The starting design is an antibody Fv that sits against the strands and adjoining loops of a CspA-family cold shock protein from the Rhizobium/Agrobacterium group. Every structure and binding effect described here is a computed estimate, presumably reasonable but not measured.

The target sequence is: MPSGRIIKWMTDRGFGFIQEDGERGNAGDFVHISAMPDTDAPRIGQRFDFDRVTGMDGRTKAVNVREVTTWGEAAYL

The starting design is: VH: QVQLVQSGAEVKKPGASVKVSCKASGYTSTNSMMNWVRQAPGQGLEWMGEISDYPDSPYYDEKFQGRVTMTRDTSISTAYMELSRLRSDDTAVYYCARNDFNGEPSIDYWGQGTTVTVSS VL: DIQMTQSPSFLSASVGDRVTITCRASQSVSDWLAWYQQKPEKAPKRLIYKASTLQSGVPSRFSGSGSGTEFTLTISSLQPEDFATYYCQQYYTDSYTFGQGTKLEIK

Modelled complex:
Amino acid sequence: MPSGRIIKWMTDRGFGFIQEDGERGNAGDFVHISAMPDTDAPRIGQRFDFDRVTGMDGRTKAVNVREVTTWGEAAYL
Amino acid sequence: QVQLVQSGAEVKKPGASVKVSCKASGYTSTNSMMNWVRQAPGQGLEWMGEISDYPDSPYYDEKFQGRVTMTRDTSISTAYMELSRLRSDDTAVYYCARNDFNGEPSIDYWGQGTTVTVSS
Amino acid sequence: DIQMTQSPSFLSASVGDRVTITCRASQSVSDWLAWYQQKPEKAPKRLIYKASTLQSGVPSRFSGSGSGTEFTLTISSLQPEDFATYYCQQYYTDSYTFGQGTKLEIK
């Protein structure tokens, strides 16, 4: 179950990119605002859980984006 | 491999409209962001806007707001750009060009271009 | 809109030369910058994206660097097929903009 942060948001075009935790140097996964839990644009750095789908061309996007529960990550050793 | 094949050259009079088509062939992609970029003779590249899969809502550069309409028909993998109230300085090569969904929004594939000539 | 200004607009060089083209943004575009090569009567070709990432299939003599407002494209040893017009493009904001281009000609 991927979790990540918004690294880019095109507010007027209604999409952006979410970078999975531990991923470095990539642009992340495409995410459309219709997949977001809220109709307001997310903030850069805002954290979410999401599902990843892969198209026939091997390209990925984030779907079913959800608010992160901070309990699980914060409570780890 | 994916190819972007555009409709043929057009000659138009001032005040007319032109509609350019762009068909993705060899691979059906309904998850593309399709950009339109034009280039006047001897000039640089000018981004006009894009249309994405979600929602089927285009975004236009302000220079073209009110004169450009971008649409798509996913059943035939084809995008369209229509420019209305043409004038002589709309004479250009018009390119369709695709963004990459795989975490990279920059343009990575270009059509062959469509020459539109506007003259009286 | 973010203005992209390339320098120089015109460059004359010999095969084997090291060539540097610069691109300046009117405000920060972070590293959301691409470089394109265009030959006469052809569509542009992406060389570099995210400021410094080399497109697959592009020769390693091409490299990009920079972030924020200042970017460079470098060709380490110019080849005959590299004579073309080069464009930078920001894709940081909703409305993308290209630099005016740098025409690279043989000396």

Binder residues carry H: for the heavy chain or L: for the light chain, target residues have no prefix, and numbering is sequential along each chain. H:Met33, H:Tyr54, H:Phe101 and H:Pro105 cover an aromatic patch on the target formed by Phe15, Phe17, Phe30 and His32. Both chains surround the target's Arg13, which forms a salt bridge with H:Glu50. Each step alters the incumbent, the best design so far, and is judged against it.

What does L:D94A do in CDR-L3? Predicted affinity decreases sharply. The aspartate rests against Met10, Asp12 and Arg13 and hydrogen-bonds to the backbone of that target loop. Alanine's methyl group cannot make such bonds, which may be why the variant has no reliable placement on the target.

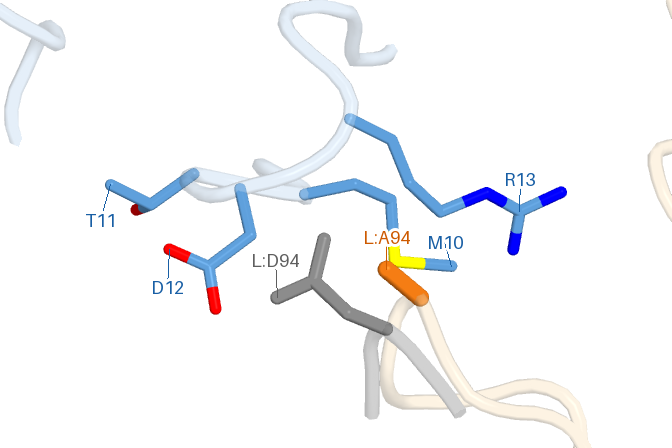
L:D94A is overlaid on the earlier design's pose, with the old side chain gray, the new one orange, and target residues Met10, Thr11, Asp12 and Arg13 blue. Only one of the repeated predictions is pictured each time, with dashes for its possible hydrogen bonds; the text goes by what most predictions agree on, which may be fewer bonds.

How does L:Y91D, in the same loop, fare? It gives a better predicted binder and becomes the incumbent. Tyrosine and aspartate both only graze Lys8 and Met10, so direct contacts do not explain the gain. Elsewhere, H:Tyr54 picks up Phe30 and H:Pro105 picks up Met10 and Phe15, while H:Pro55 leaves His32. The binder may be settling more closely onto the aromatic patch.

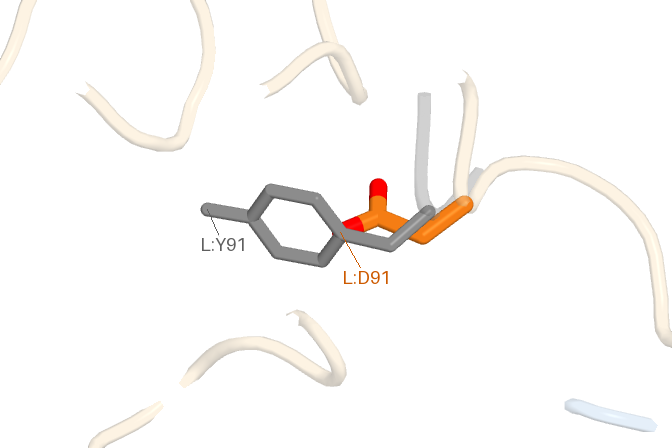
The L:Y91D change is shown in close-up.

What happens when H:G103S adds a side chain to CDR-H3? The modelled interaction gets weaker. Glycine makes a backbone-to-backbone hydrogen bond with Gly28, whereas serine bonds to the backbone of Asn26 and presses against Asn26, Ala27 and Gly28. A bond from H:Tyr27 to the Asp57 backbone also disappears. Glycine probably lets the two main chains approach more comfortably.

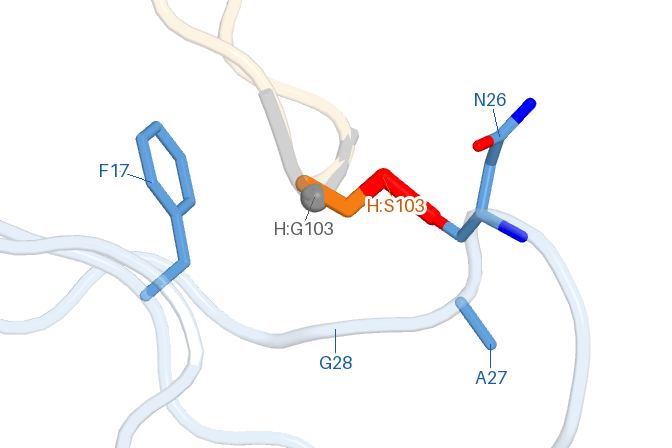
H:G103S appears with target residues Phe17, Asn26, Ala27 and Gly28.

And an aromatic ring in CDR-H1, through H:M33F? This change is predicted to stabilize the complex and is carried forward. Phenylalanine meets the same partners as methionine, Phe15 and Phe30, but a rigid ring plausibly fits them better than a flexible chain. The gain comes even though the bond from H:Tyr27 to Asp57 is lost here too.

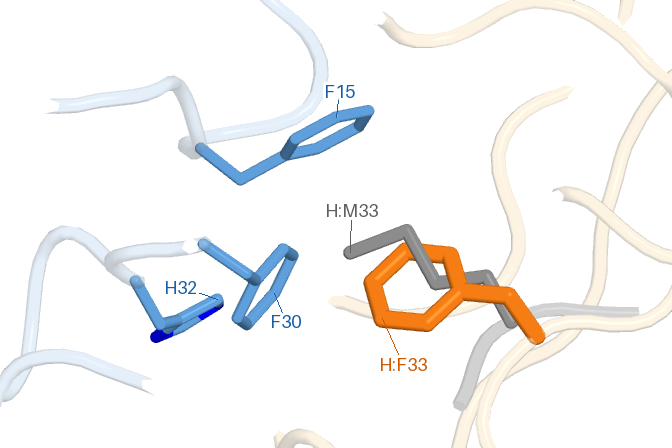
H:M33F is drawn beside the target's Phe15, Phe30 and His32.

What follows from H:N99I, a polar-to-hydrophobic swap in CDR-H3? The variant underperforms badly in silico. The asparagine's backbone hydrogen-bonds to Arg59, but isoleucine keeps no lasting contact, and the binder shifts. New contacts appear, including a salt bridge from L:Asp91 to Lys8, while H:Trp47 loses Arg13, H:Asp100 loses its backbone bond to Arg59, and H:Phe101 loses Phe15. A branched side chain may reshape the loop.

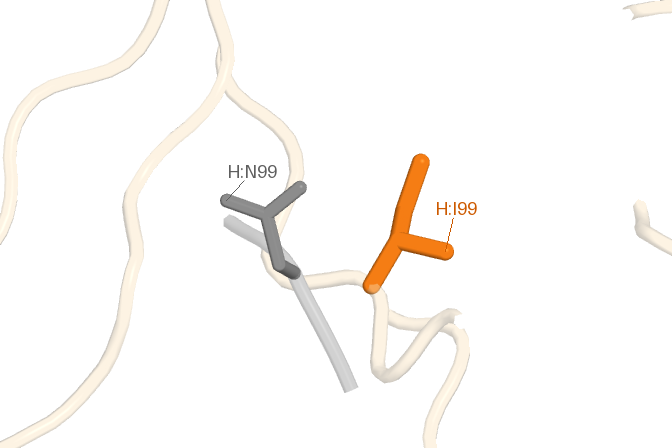
This close-up shows H:N99I.

Does L:Y49R, a framework change, make a difference? Yes, it produces a poorer predicted binder. Tyrosine lies against Asn26, which arginine hardly reaches. The flat ring seems to give this target loop a better surface, a reminder that framework residues can belong to the interface.

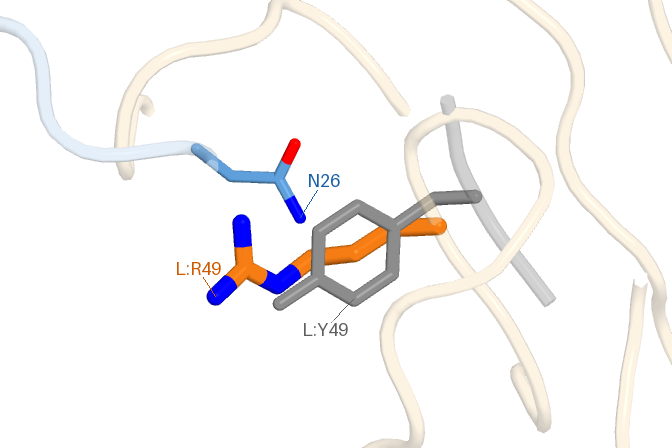
L:Y49R is shown with the target's Asn26.

How about H:R98Y, at the base of CDR-H3? It is predicted to destabilize the complex severely. The arginine sits close to the target's Arg59, so removing its charge looks attractive, and tyrosine only brushes that residue. These contacts do not explain the loss. H:Arg98 may support the shape of its own loop.

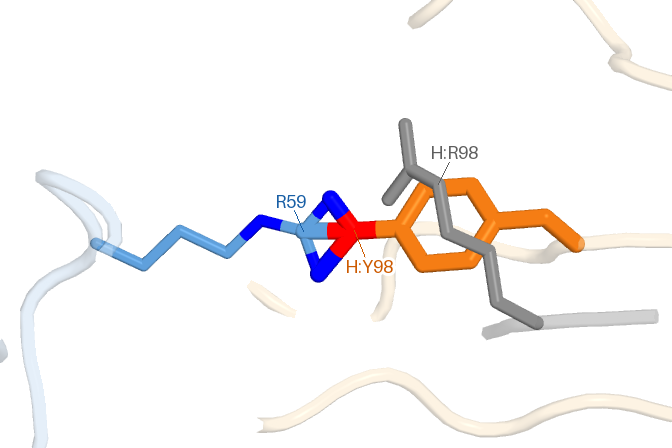
H:R98Y appears next to the target's Arg59.

What comes of shortening a CDR-H3 acid with H:E104D? Predicted affinity increases, and this variant takes over as the incumbent. Both side chains make only glancing contact with Phe17, so the interface offers no clear reason. With the charge preserved, the shorter side chain perhaps suits the loop's conformation.

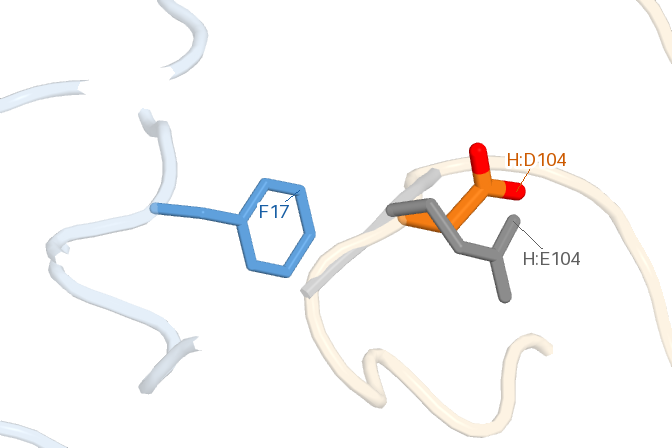
H:E104D is drawn with the target's Phe17.

Does a longer polar side chain in CDR-L2, L:T53Q, alter anything? The modelled interaction is about as strong as before, so threonine stays. Glutamine still leans on Asn26 but gives up threonine's hydrogen bond to it. Meanwhile H:Tyr54 gains a bond to Lys61, which might offset the loss.

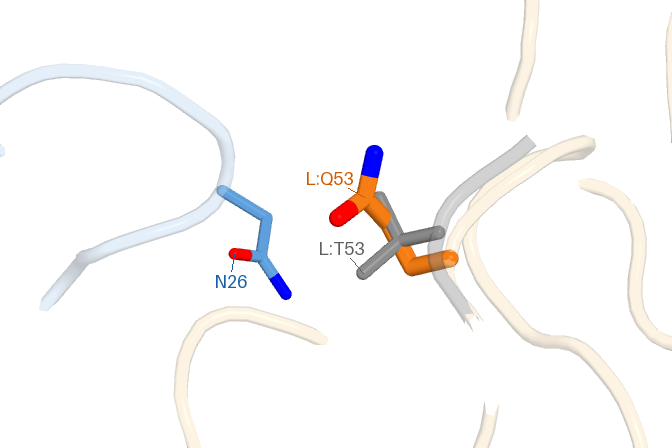
L:T53Q is shown beside the target's Asn26.

What does enlarging a CDR-H3 ring with H:F101W bring? Predicted affinity decreases. Phenylalanine nestles among Phe15, Phe17 and Phe30, while tryptophan retains only Phe30. The larger ring apparently cannot seat itself in the same place, so more bulk yields less contact.

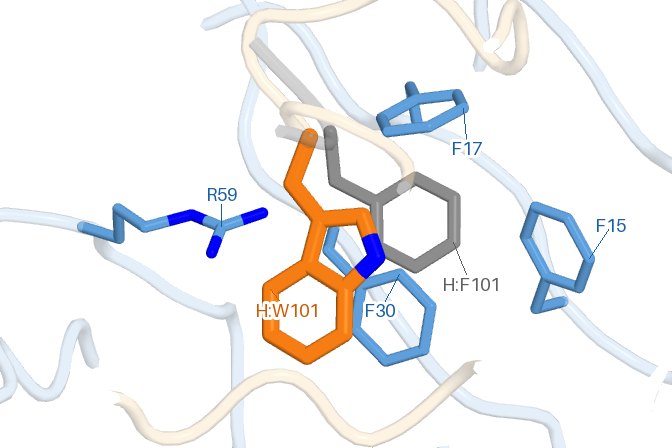
H:F101W appears with target residues Phe15, Phe17, Phe30 and Arg59.

Back in CDR-L3, how does L:D91L compare? It is a far poorer predicted binder, with no dependable bound arrangement. The aspartate only skims Lys8 and Met10, too little to account for this. Since it ranks above both tyrosine and leucine, its small size or its negative charge near Lys8 may be what counts.

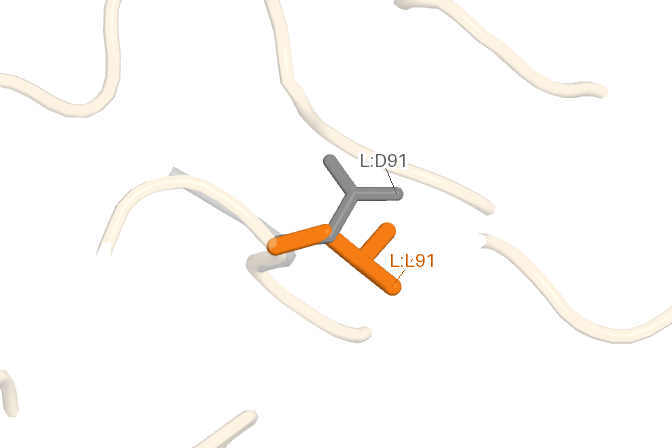
L:D91L is laid onto the earlier design's pose.

What if L:D94R reverses a charge in that loop? The modelled interaction gets much weaker, and the binder's position becomes uncertain. In the incumbent, the aspartate hydrogen-bonds to the backbones of Thr11, Asp12 and Arg13. Arginine would remove the like-charge pairing with Asp12, but it probably cannot replace those bonds and would bring a positive charge toward Arg13.

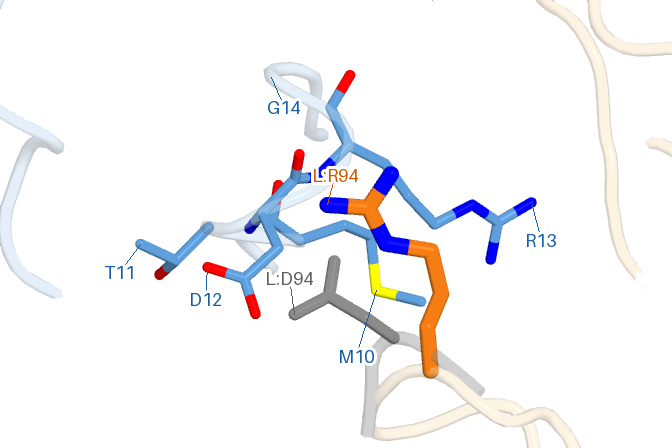
L:D94R is overlaid on the earlier design's pose, with target residues Met10 through Gly14.

Next door, what is the effect of L:T93S? Predicted affinity is essentially unchanged, and the incumbent stands. Threonine and serine both sit at the fringe of Lys8 and Met10, so the lost methyl group appears to contribute little.

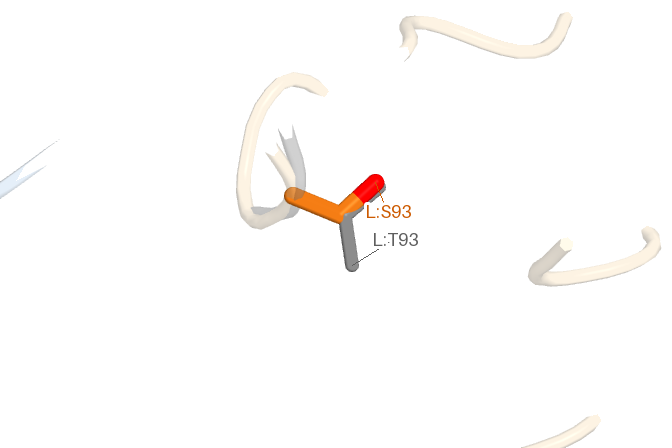
L:T93S is drawn with the target's Lys8 and Met10.

How does the design respond to H:Y27A, which removes a ring from CDR-H1? It performs about the same in silico, and the change is not kept. Tyrosine rests on Met56, whereas alanine has no persistent partner. A new backbone hydrogen bond from H:Thr30 to Asp57 may compensate, or the Met56 contact may be worth little.

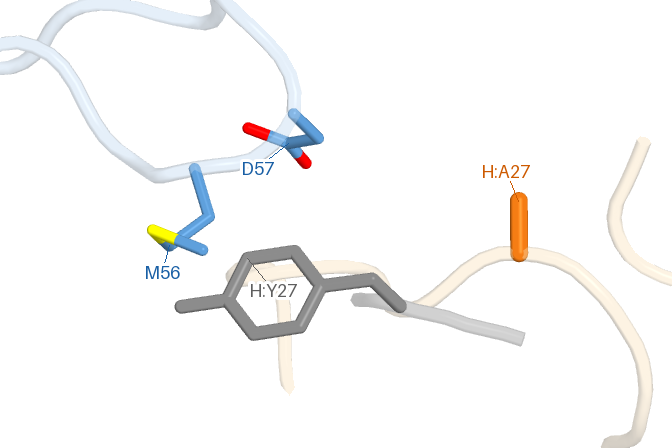
H:Y27A appears with the target's Met56 and Asp57.

Where does L:D94H, placing histidine in CDR-L3, land? It underperforms by a wide margin in silico and finds no convincing seat on the target. Histidine can form hydrogen bonds, but its ring presumably cannot match the way a compact carboxylate engages the backbone from Thr11 to Arg13. That reading also fits the alanine and arginine results.

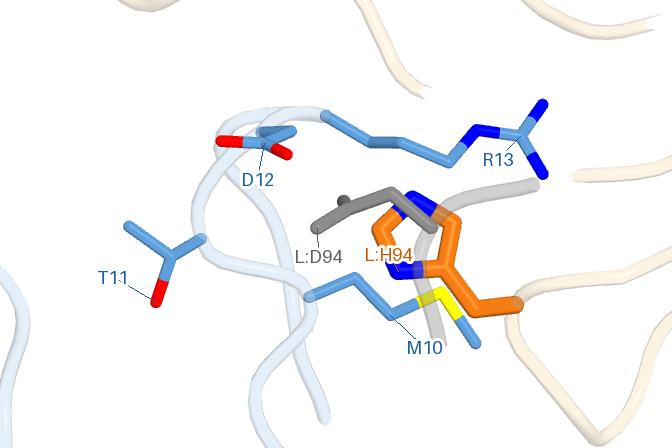
L:D94H is laid onto the earlier design's pose beside target residues Met10, Thr11, Asp12 and Arg13.

And histidine in CDR-H3, through H:G103H? This is predicted to destabilize the complex. Glycine's main-chain bond to Gly28 goes, replaced by faint contact with Phe17, Asn26, Ala27 and Gly28. Serine loses the same bond, suggesting that even a small side chain interferes here.

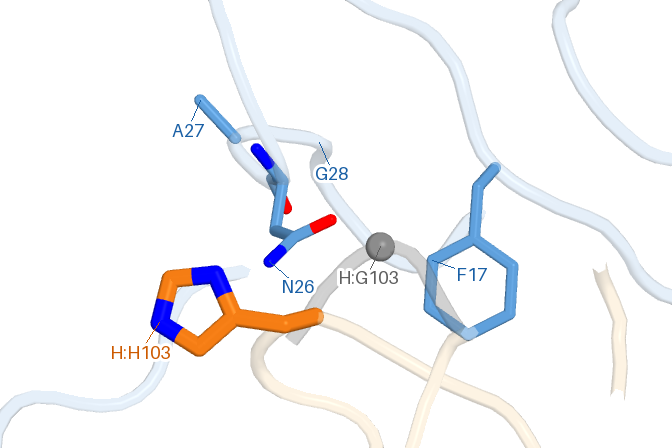
H:G103H is shown with target residues Phe17, Asn26, Ala27 and Gly28.

What does adding a ring to CDR-H1 with H:T28Y do? The predicted stability of the complex holds roughly level, and threonine remains. It lies just within reach of Asp57, and tyrosine forms no consistent contact, so the position seems peripheral.

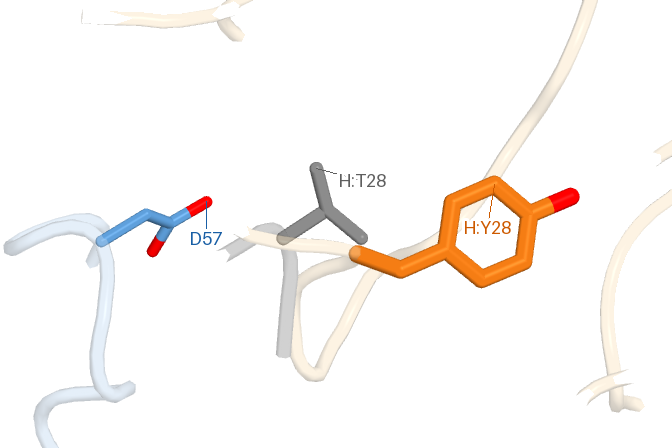
H:T28Y is drawn with the target's Asp57.

How does another acid in CDR-L3, L:Y92D, turn out? It is a comparable predicted binder and does not replace the incumbent. The backbone hydrogen bond to Lys8 survives, and aspartate adds a salt bridge to the same lysine. Such bridges often bring little net benefit, since both charges must give up favorable interactions with water.

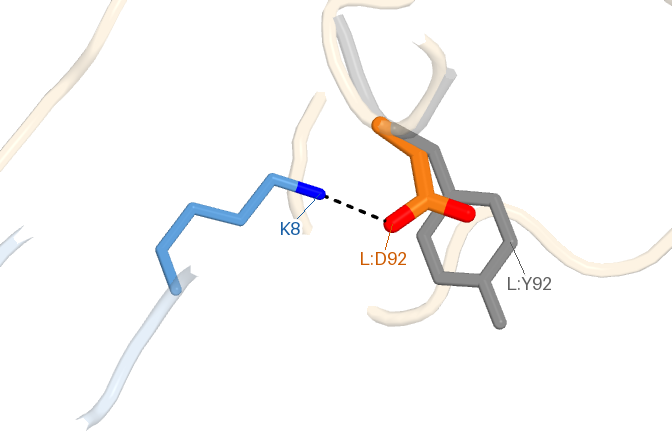
L:Y92D appears beside the target's Lys8.

The best design overall carries L:Y91D + H:M33F + H:E104D. It is a far better predicted binder than the start, and its interface is modelled with confidence.

Its sequence is: VH: QVQLVQSGAEVKKPGASVKVSCKASGYTSTNSFMNWVRQAPGQGLEWMGEISDYPDSPYYDEKFQGRVTMTRDTSISTAYMELSRLRSDDTAVYYCARNDFNGDPSIDYWGQGTTVTVSS VL: DIQMTQSPSFLSASVGDRVTITCRASQSVSDWLAWYQQKPEKAPKRLIYKASTLQSGVPSRFSGSGSGTEFTLTISSLQPEDFATYYCQQDYTDSYTFGQGTKLEIK

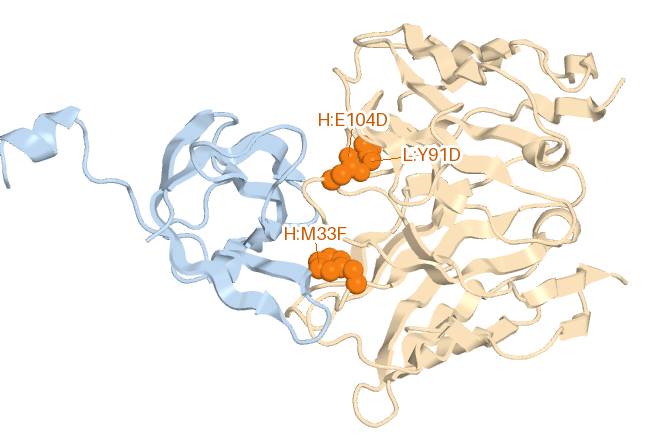
The whole final complex shows the target in pale blue, the binder in pale orange, and the side chains that differ from the start as orange spheres.

Against this target, the predictions favor well-fitted rings over the aromatic patch: phenylalanine at H:33 and H:101, flanked by H:Tyr54 and H:Pro105. At the Arg13 loop they strongly favor L:Asp94 bonding to the backbone, while H:Glu50, H:Trp47, H:Tyr59 and L:Tyr96 enclose the arginine, although those four are not varied. Along the loop from Asn26 to Gly28, they prefer glycine at H:103 and tyrosine at L:49. They also favor aspartate at L:91 and H:104 and the retention of H:Arg98 and H:Asn99, despite little side-chain packing with the target.

The changes to avoid, by these predictions, are replacing L:Asp94, adding bulk at H:101 or H:103, putting branched hydrophobic residues at L:91 or H:99, and removing a charge merely because a like charge is nearby. Positions H:27, H:28, L:53, L:92 and L:93 accept the changes tried with little predicted effect.